Researcher: The target is a bacterial winged helix-turn-helix transcriptional regulator.

Target sequence: MADDCSLTLPCDSVVGVWIRLLRAQRCTLVSVERALKGAGFPPLEWYDVLLELERAGPLRPRDLQARLLLAQSNLSRLLDRMESAGAIQRNNCKDDARGQLVCVSTKGTAVRKRMWPVYANAIQQEIGVKLSPAQAERLADLLDRLSGCAPPHD

Starting binder sequence: GFSKEQLRAMMEIIEPKMRKVQEAISDLEDYLAENGGSDEAAKAIESLDPLFFSLFAQYRKLQRRLNQ

The predicted pose of the binder on its target:
């Protein structure tokens, strides 16, 4: 059954892509999280939230969730933790039209900016030193063909 | 030069220092928020920020050597 890729069962190369995609995502994410934690920062999911609020301004949690890079099973719980730490605010956002808006605090912006060099270095170590720029561009193009759910904005 | 084990040990010494500096900055940021500002706390953050990035620069240098 080292089979034709065009039939009912995937061939070994297609299965191999699937397995490597899962493994690569897991390993790279573990390394990035380790780097952030090692430098005293909160996990990457905080960076995701803080950056989107920094870019978009105040958002309802539903609209924020649609923008996040990392899937969130319980965004409300994450936002509670971030608010308790002073990284975001819910009750003092501009343009709050009776809905609950979330916005980044001054502390949240500062933490997000301080996290980036550590996060960027981790990306460089996991991808940048292993692939040439041409290889990284080629891989990104191939992954775009698989995802189909490109980010909703820049 | 240093061995790979020595480089790892040096990185393990730097990591808790980076964490302590980041925690101190975070504590000062909390103090500023609770007290409506403070020139002393703001100046302390300004001095700690470059210390954090100096430690991180040392960490990156060791990491680069380790991966060679």
């Amino acid at each position: 059954m080292a089979d034709d890729c065009s039939l009912t069962l995937p061939c070994d190369s297609v299965v191999g892509v699937w397995i490597r995609l899962l493994r690569a995502q897991r390993c790279t994410l573990v390394s990035v999280e380790r780097a952030l934690k090692g430098a005293g920062f909160p996990p990457l999911e905080w960076y995701d939230v803080l950056l989107e609020l920094e870019r978009a301004g105040p958002l309802r949690p539903r609209d924020l969730q649609a923008r996040l890079l990392l899937a969130q099973s319980n965004l409300s719980r994450l936002l509670d933790r971030m608010e308790s730490a002073g990284a975001i605010q819910r009750n003092n956002c501009k343009d709050d039209a009776r809905g609950q808006l979330v916005c980044v605090s001054t502390k949240g912006t500062a933490v997000r900016k301080r996290m980036w060099p550590v996060y960027a270095n981790a990306i460089q170590q996991e991808i940048g030193v292993k692939l040439s720029p041409a290889q990284a561009e080629r891989l990104a193009d191939l992954l775009d063909r698989l995802s189909g759910c490109a980010p909703p904005h820049d | 030069g240093f061995s790979k084990e020595q480089l790892r040990a040096m990185m393990e010494i730097i990591e808790p220092k980076m964490r302590k500096v980041q925690e101190a900055i975070s504590d000062l940021e909390d103090y500023l928020a609770e007290n409506g500002g403070s020139d002393e706390a703001a100046k302390a953050i300004e001095s700690l920020d470059p210390l954090f990035f100096s430690l991180f620069a040392q960490y990156r240098k060791l990491q680069r050597r380790l991966n060679q």

Every structure and effect on binding discussed here is computed, not measured in an experiment.

True or false: the variant with binder mutations D30W and F52D binds less tightly than the starting design.

Modeller: True, predicted binding is far weaker. Originally, D30 on the binder's first helix forms a salt bridge with target K107, and F52 on the second packs against target A39, F41 and V118. The variant has no reliable pose. Losing the charge pair or putting a carboxylate against a nonpolar patch could each be responsible.

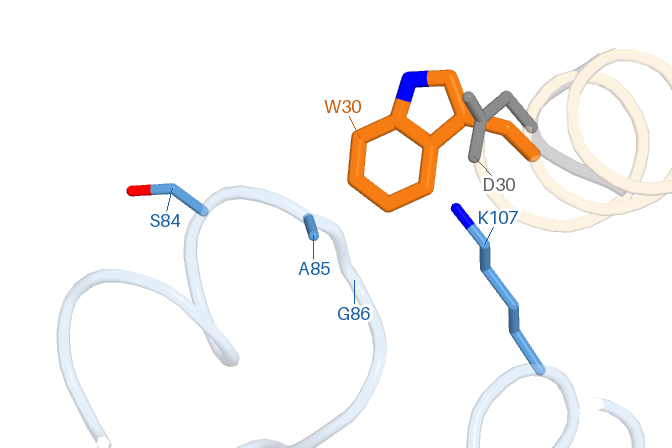
D30W overlaid on the earlier pose near target A85 and K107, with the old side chain gray, the new one orange and target residues blue. Each close-up shows one of several predicted models, with close polar atoms joined by dashes; the text follows the consensus of the predictions, so the two can differ.

Researcher: What do you predict for complex formation with S26T, D30Y and F52A?

Modeller: It is predicted to be strongly disfavoured, with no convincing docked arrangement. Binder S26 and D30 both engage target K107 in the starting design, by hydrogen bond and salt bridge respectively. Tyrosine lacks D30's charge, and alanine removes F52's ring, but their effects cannot be separated.

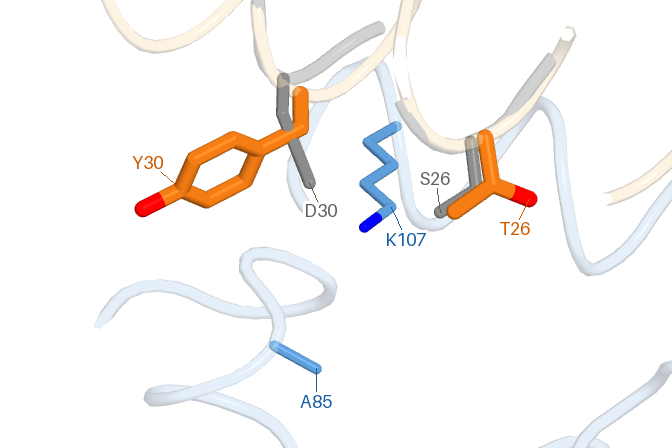
D30Y and S26T overlaid on the earlier pose, beside target A85 and K107.

Researcher: What does F56L alone do to affinity?

Modeller: It sharply reduces predicted affinity. F56, on the binder's second helix, lies against target P117, V118 and N121, and with leucine the binder has no dependable placement. Leucine is also hydrophobic, so I infer that the ring's size or flat shape matters.

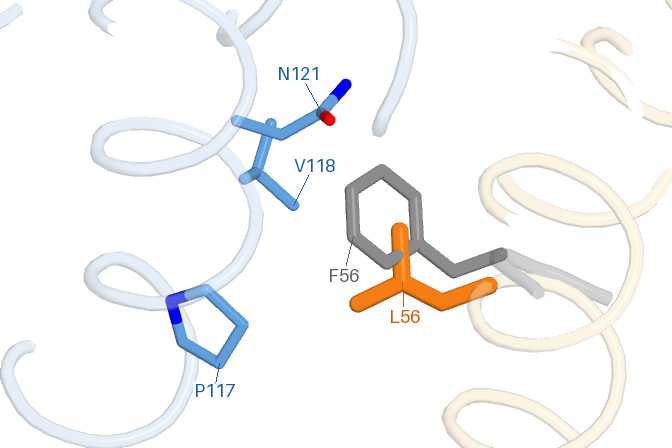
F56L with target P117, V118 and N121.

Researcher: Would you keep or drop the variant with E15Q and F53Y?

Modeller: Keep it; predicted binding improves, making it the current lead. Binder Q15 packs against target G38 as glutamate did, without the charge. Y53 retains phenylalanine's contact with target P117 but not with R114, and binder M18 now reaches target A39. That added packing may help, though neither mutation can claim the gain alone.

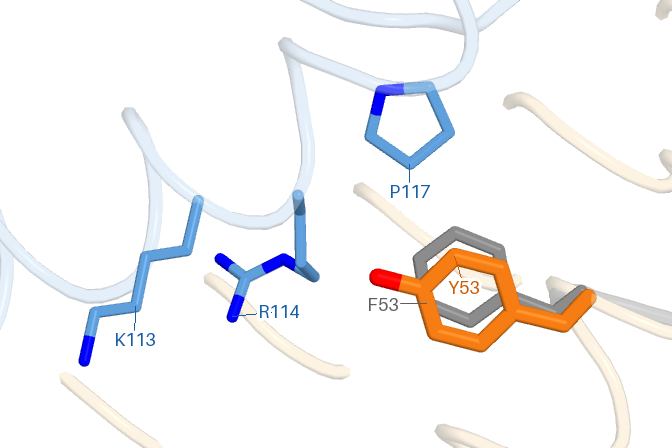
F53Y with target K113, R114 and P117.

Researcher: Where does Q15R land relative to the current lead?

Modeller: Below it in predicted binding. Arginine still touches target G38, but binder M18 loses its contact with A39. The longer, charged side chain may disturb how the first helix sits there.

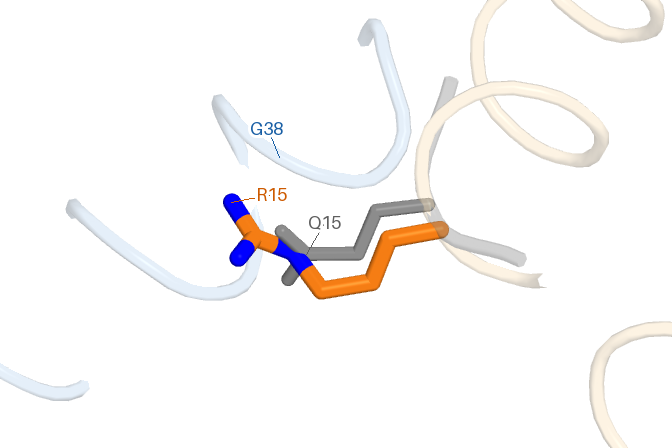
Q15R beside target G38.

Researcher: Rank F56L, now on this background, against the current lead. Which binds more strongly?

Modeller: The current lead, by a wide predicted margin. Replacing the ring that covers target P117, V118 and N121 again leaves no credible pose. The same result on both backgrounds supports F56 as an anchor.

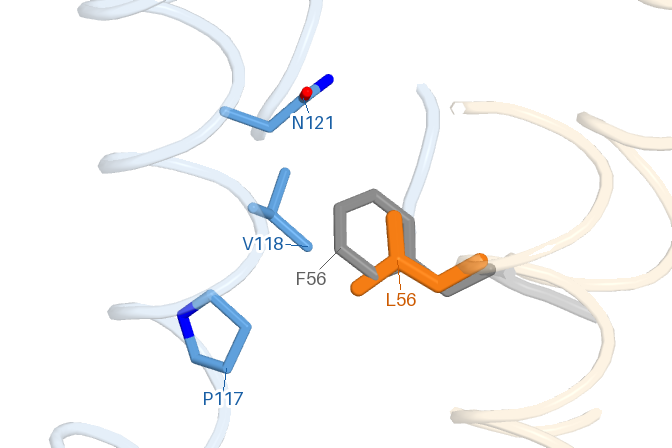
F56L beside target P117, V118 and N121.

Researcher: True or false: the D30L, Y53I and Q63V variant binds less tightly than the current lead.

Modeller: True, it is predicted to bind far less tightly, and its placement is uncertain. In the current lead, D30 pairs with target K107, Y53 rests on P117, and Q63 hydrogen-bonds to N121 while packing against Q125. The aliphatic replacements can supply neither the salt bridge nor the hydrogen bond, which may explain the loss.

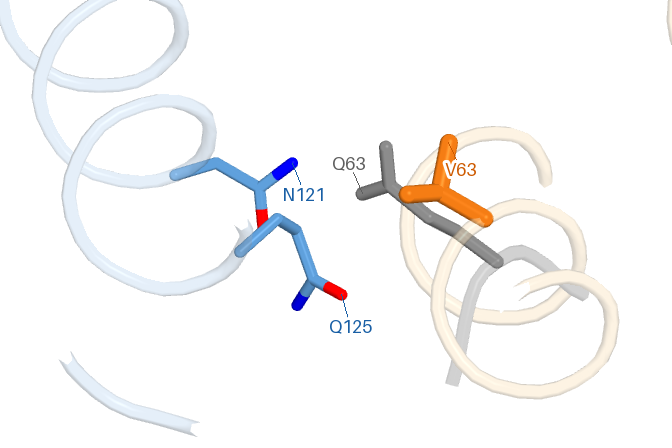
Q63V with target N121 and Q125.

Researcher: How would R19Y, I25R and F52V affect complex formation?

Modeller: It is predicted to suffer greatly, and no trustworthy pose emerges. Binder R19 normally hydrogen-bonds to the backbone of target G38 and packs along G38 to G40. I25 lies against target R114, where another arginine could be repelled, and valine offers F41 and V118 less surface than F52 does. Any of these could contribute.

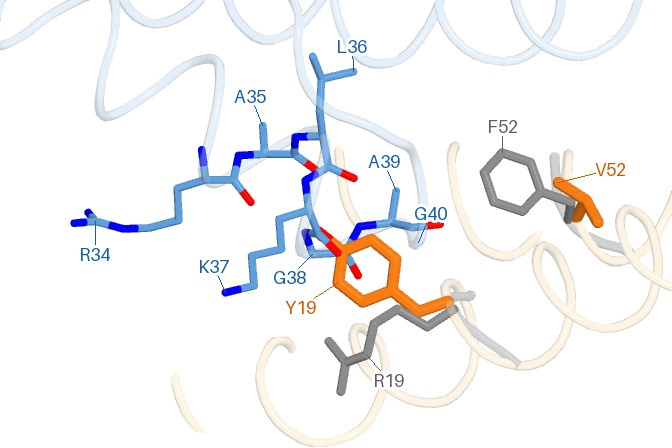
R19Y and F52V overlaid on the earlier pose, with target R34 through G40.

Researcher: What does I13E do to affinity?

Modeller: It raises predicted affinity, and this variant becomes the current lead. Neither isoleucine nor glutamate at this first-helix position touches the target consistently, so the contacts don't explain the gain.

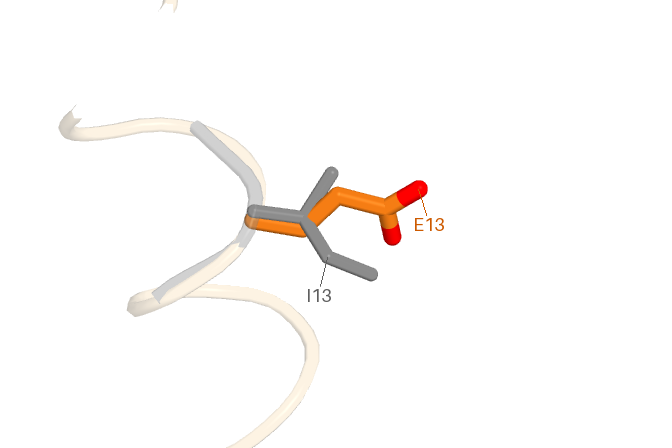
I13E, with no target residue close enough to draw.

Researcher: Would you keep or drop A33I, Y53N and Y59F together?

Modeller: Keep them; binding is predicted to improve, so they join the current lead. On the first helix, I33 reaches target K107, which alanine did not, plausibly meeting the lysine's hydrocarbon stem. N53 gives up the contact with target P117, binder F52 loses A39, and position 59 has no steady contact before or after. The credit is unclear, but a ring at 53 appears dispensable.

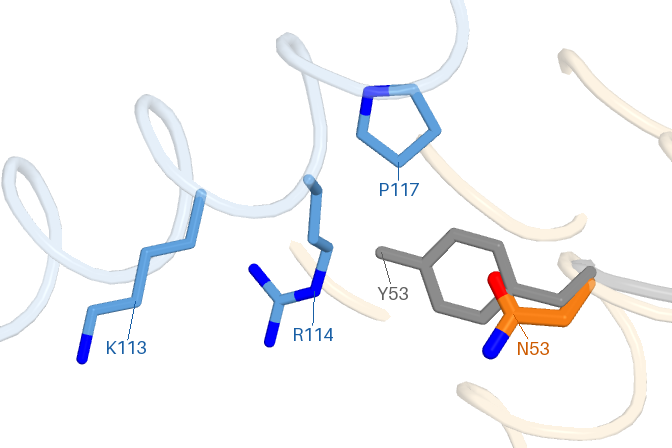
Y53N with target K113, R114 and P117.

Researcher: Where does K61A land?

Modeller: On par with the current lead in predicted binding, and it is not carried forward. Neither side chain at this second-helix position makes lasting contact with the target, which fits the lack of effect.

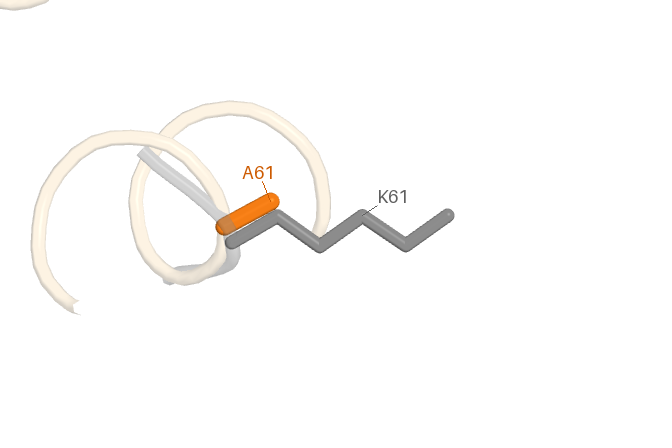
K61A, with no target residue near enough to show.

Researcher: Which binds more strongly, the F2Y and D30N variant or the current lead?

Modeller: Neither; the predictions look equivalent, so the current lead stays. Binder position 2, in a loop, makes no steady target contact either way. N30 replaces the salt bridge to target K107 with a hydrogen bond, and binder F52 regains A39. A neutral polar partner may be enough for that lysine.

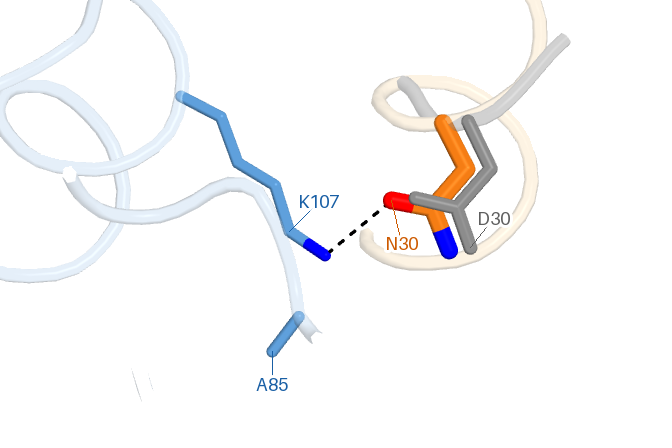
D30N with target A85 and K107.

Researcher: True or false: the Q6E, P50A and R60Q variant binds less tightly than the current lead.

Modeller: False; it is predicted to bind more tightly and becomes the current lead. On the second helix, R60 only packed against target N121, whereas Q60 also hydrogen-bonds to it, as paired amides readily do. Binder F52 contacts target A39 again. Positions 6 and 50 make no steady contact before or after, though replacing proline could stabilise the helix. The new bond is a plausible contributor, but is not isolated.

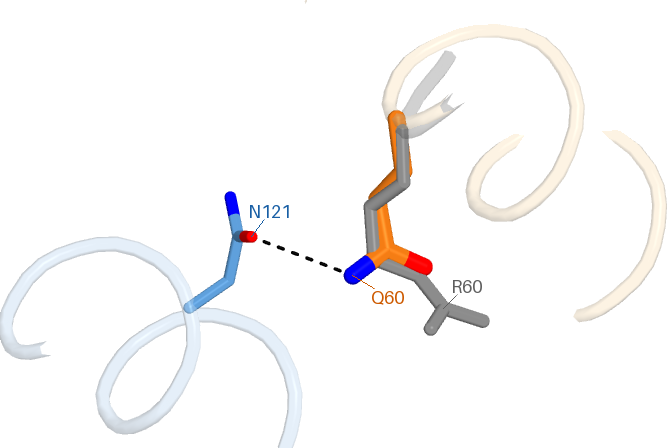
R60Q beside target N121.

Researcher: What is your prediction for complex formation with Q15Y, M18Y and D30E?

Modeller: It is strongly disfavoured in the model. Y15 only grazes target G38, Y18 keeps methionine's contact with A39, and E30 fails to hold K107 despite retaining the charge. Elsewhere, binder S26 loses its hydrogen bond to K107, F52 loses A39, and binder D49's salt bridge with target R114 gives way to packing. Such scattered losses suggest that the larger side chains shift the binder.

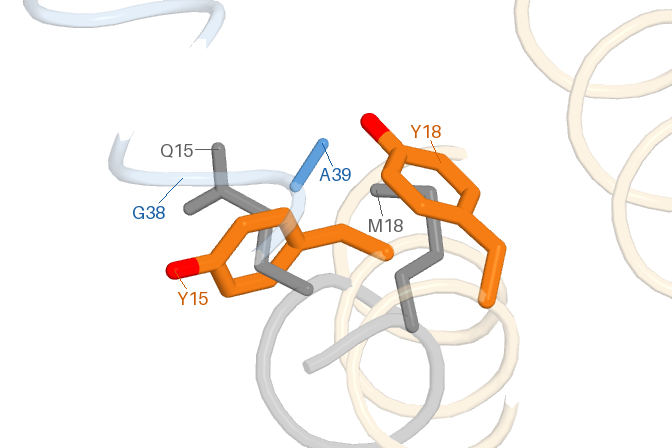
M18Y and Q15Y with target G38 and A39.

Researcher: What does D30N by itself do to affinity?

Modeller: It leaves predicted affinity about the same, so the current lead keeps D30. Once more, a hydrogen bond to target K107 replaces the salt bridge. With the mutation isolated, I infer that a short polar side chain suffices without a negative charge.

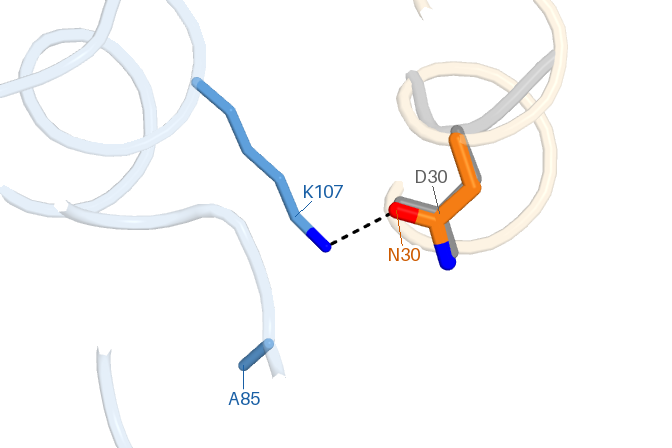
D30N beside target A85 and K107.

Researcher: Would you keep or drop the D30K and D49Y variant?

Modeller: Drop it; predicted binding falls steeply. K30 merely brushes target S84 and K107, and brings like charges together. On the second helix, Y49 packs against target R114 but cannot form aspartate's salt bridge. Binder Q22 gains a hydrogen bond to R114, apparently too little to offset losing both charge pairs.

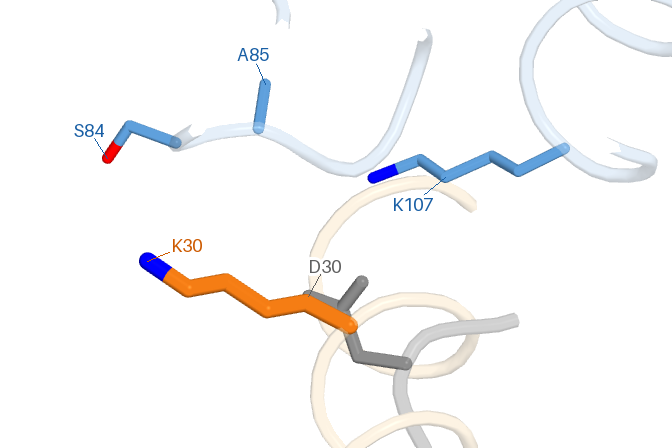
D30K with target S84, A85 and K107.

Researcher: Where does Q15M land relative to the current lead?

Modeller: Below it in predicted binding. Methionine keeps the contact with target G38 and adds A39, but binder M18 loses A39, just as it did with Q15R. Position 15 may do best when it leaves that contact to M18.

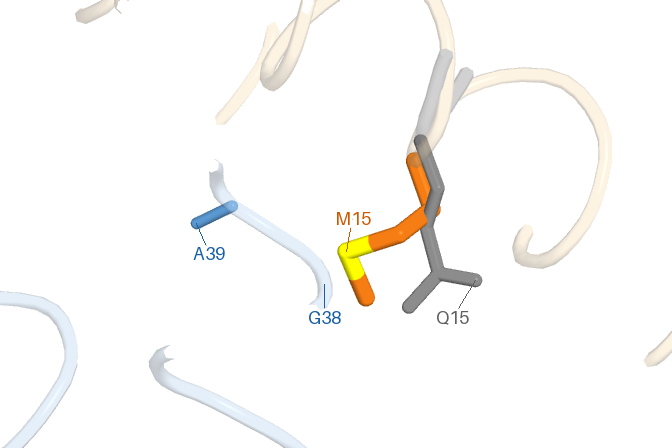
Q15M with target G38 and A39.

Researcher: Which design is best overall, and what does this target want from a binder?

Modeller: The best carries Q6E, I13E, E15Q, A33I, P50A, F53N, Y59F and R60Q. It has a confidently modelled interface and is predicted to bind far better than the starting design.

Final binder sequence: GFSKEELRAMMEEIQPKMRKVQEAISDLEDYLIENGGSDEAAKAIESLDALFNSLFAQFQKLQRRLNQ

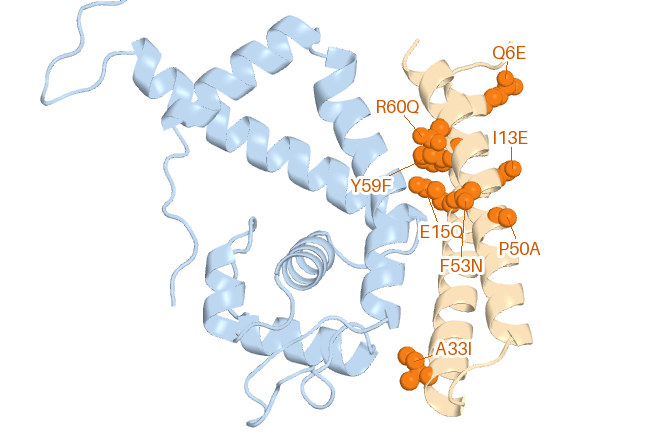
The final complex, with the target pale blue, the binder pale orange and side chains that differ from the start as orange spheres.

Modeller: The predictions favour an aromatic centre with polar partners around it. Binder F56 covers target P117, V118 and N121, and even leucine is a poor substitute. F52 covers target A39, F41 and V118; every variant replacing it fares badly, though always alongside other mutations.

Target R114 pairs with acidic binder residues E29 and D49, with I25 packed alongside. Target K107 takes a hydrogen bond from binder S26 and a short polar partner at 30, either aspartate or asparagine. Binder amides Q60, Q63 and N67 supply hydrogen bonds to target N121 and Q125. Along target G38 to F41, the favoured design places Q15, M18, R19 and Q22.

The predictions argue against shrinking F52 or F56 and against arginine or methionine at 15. Less certainly, since the mutations come in combinations, they also disfavour bulky, nonpolar or positive side chains at 30 and removing the acid at 49.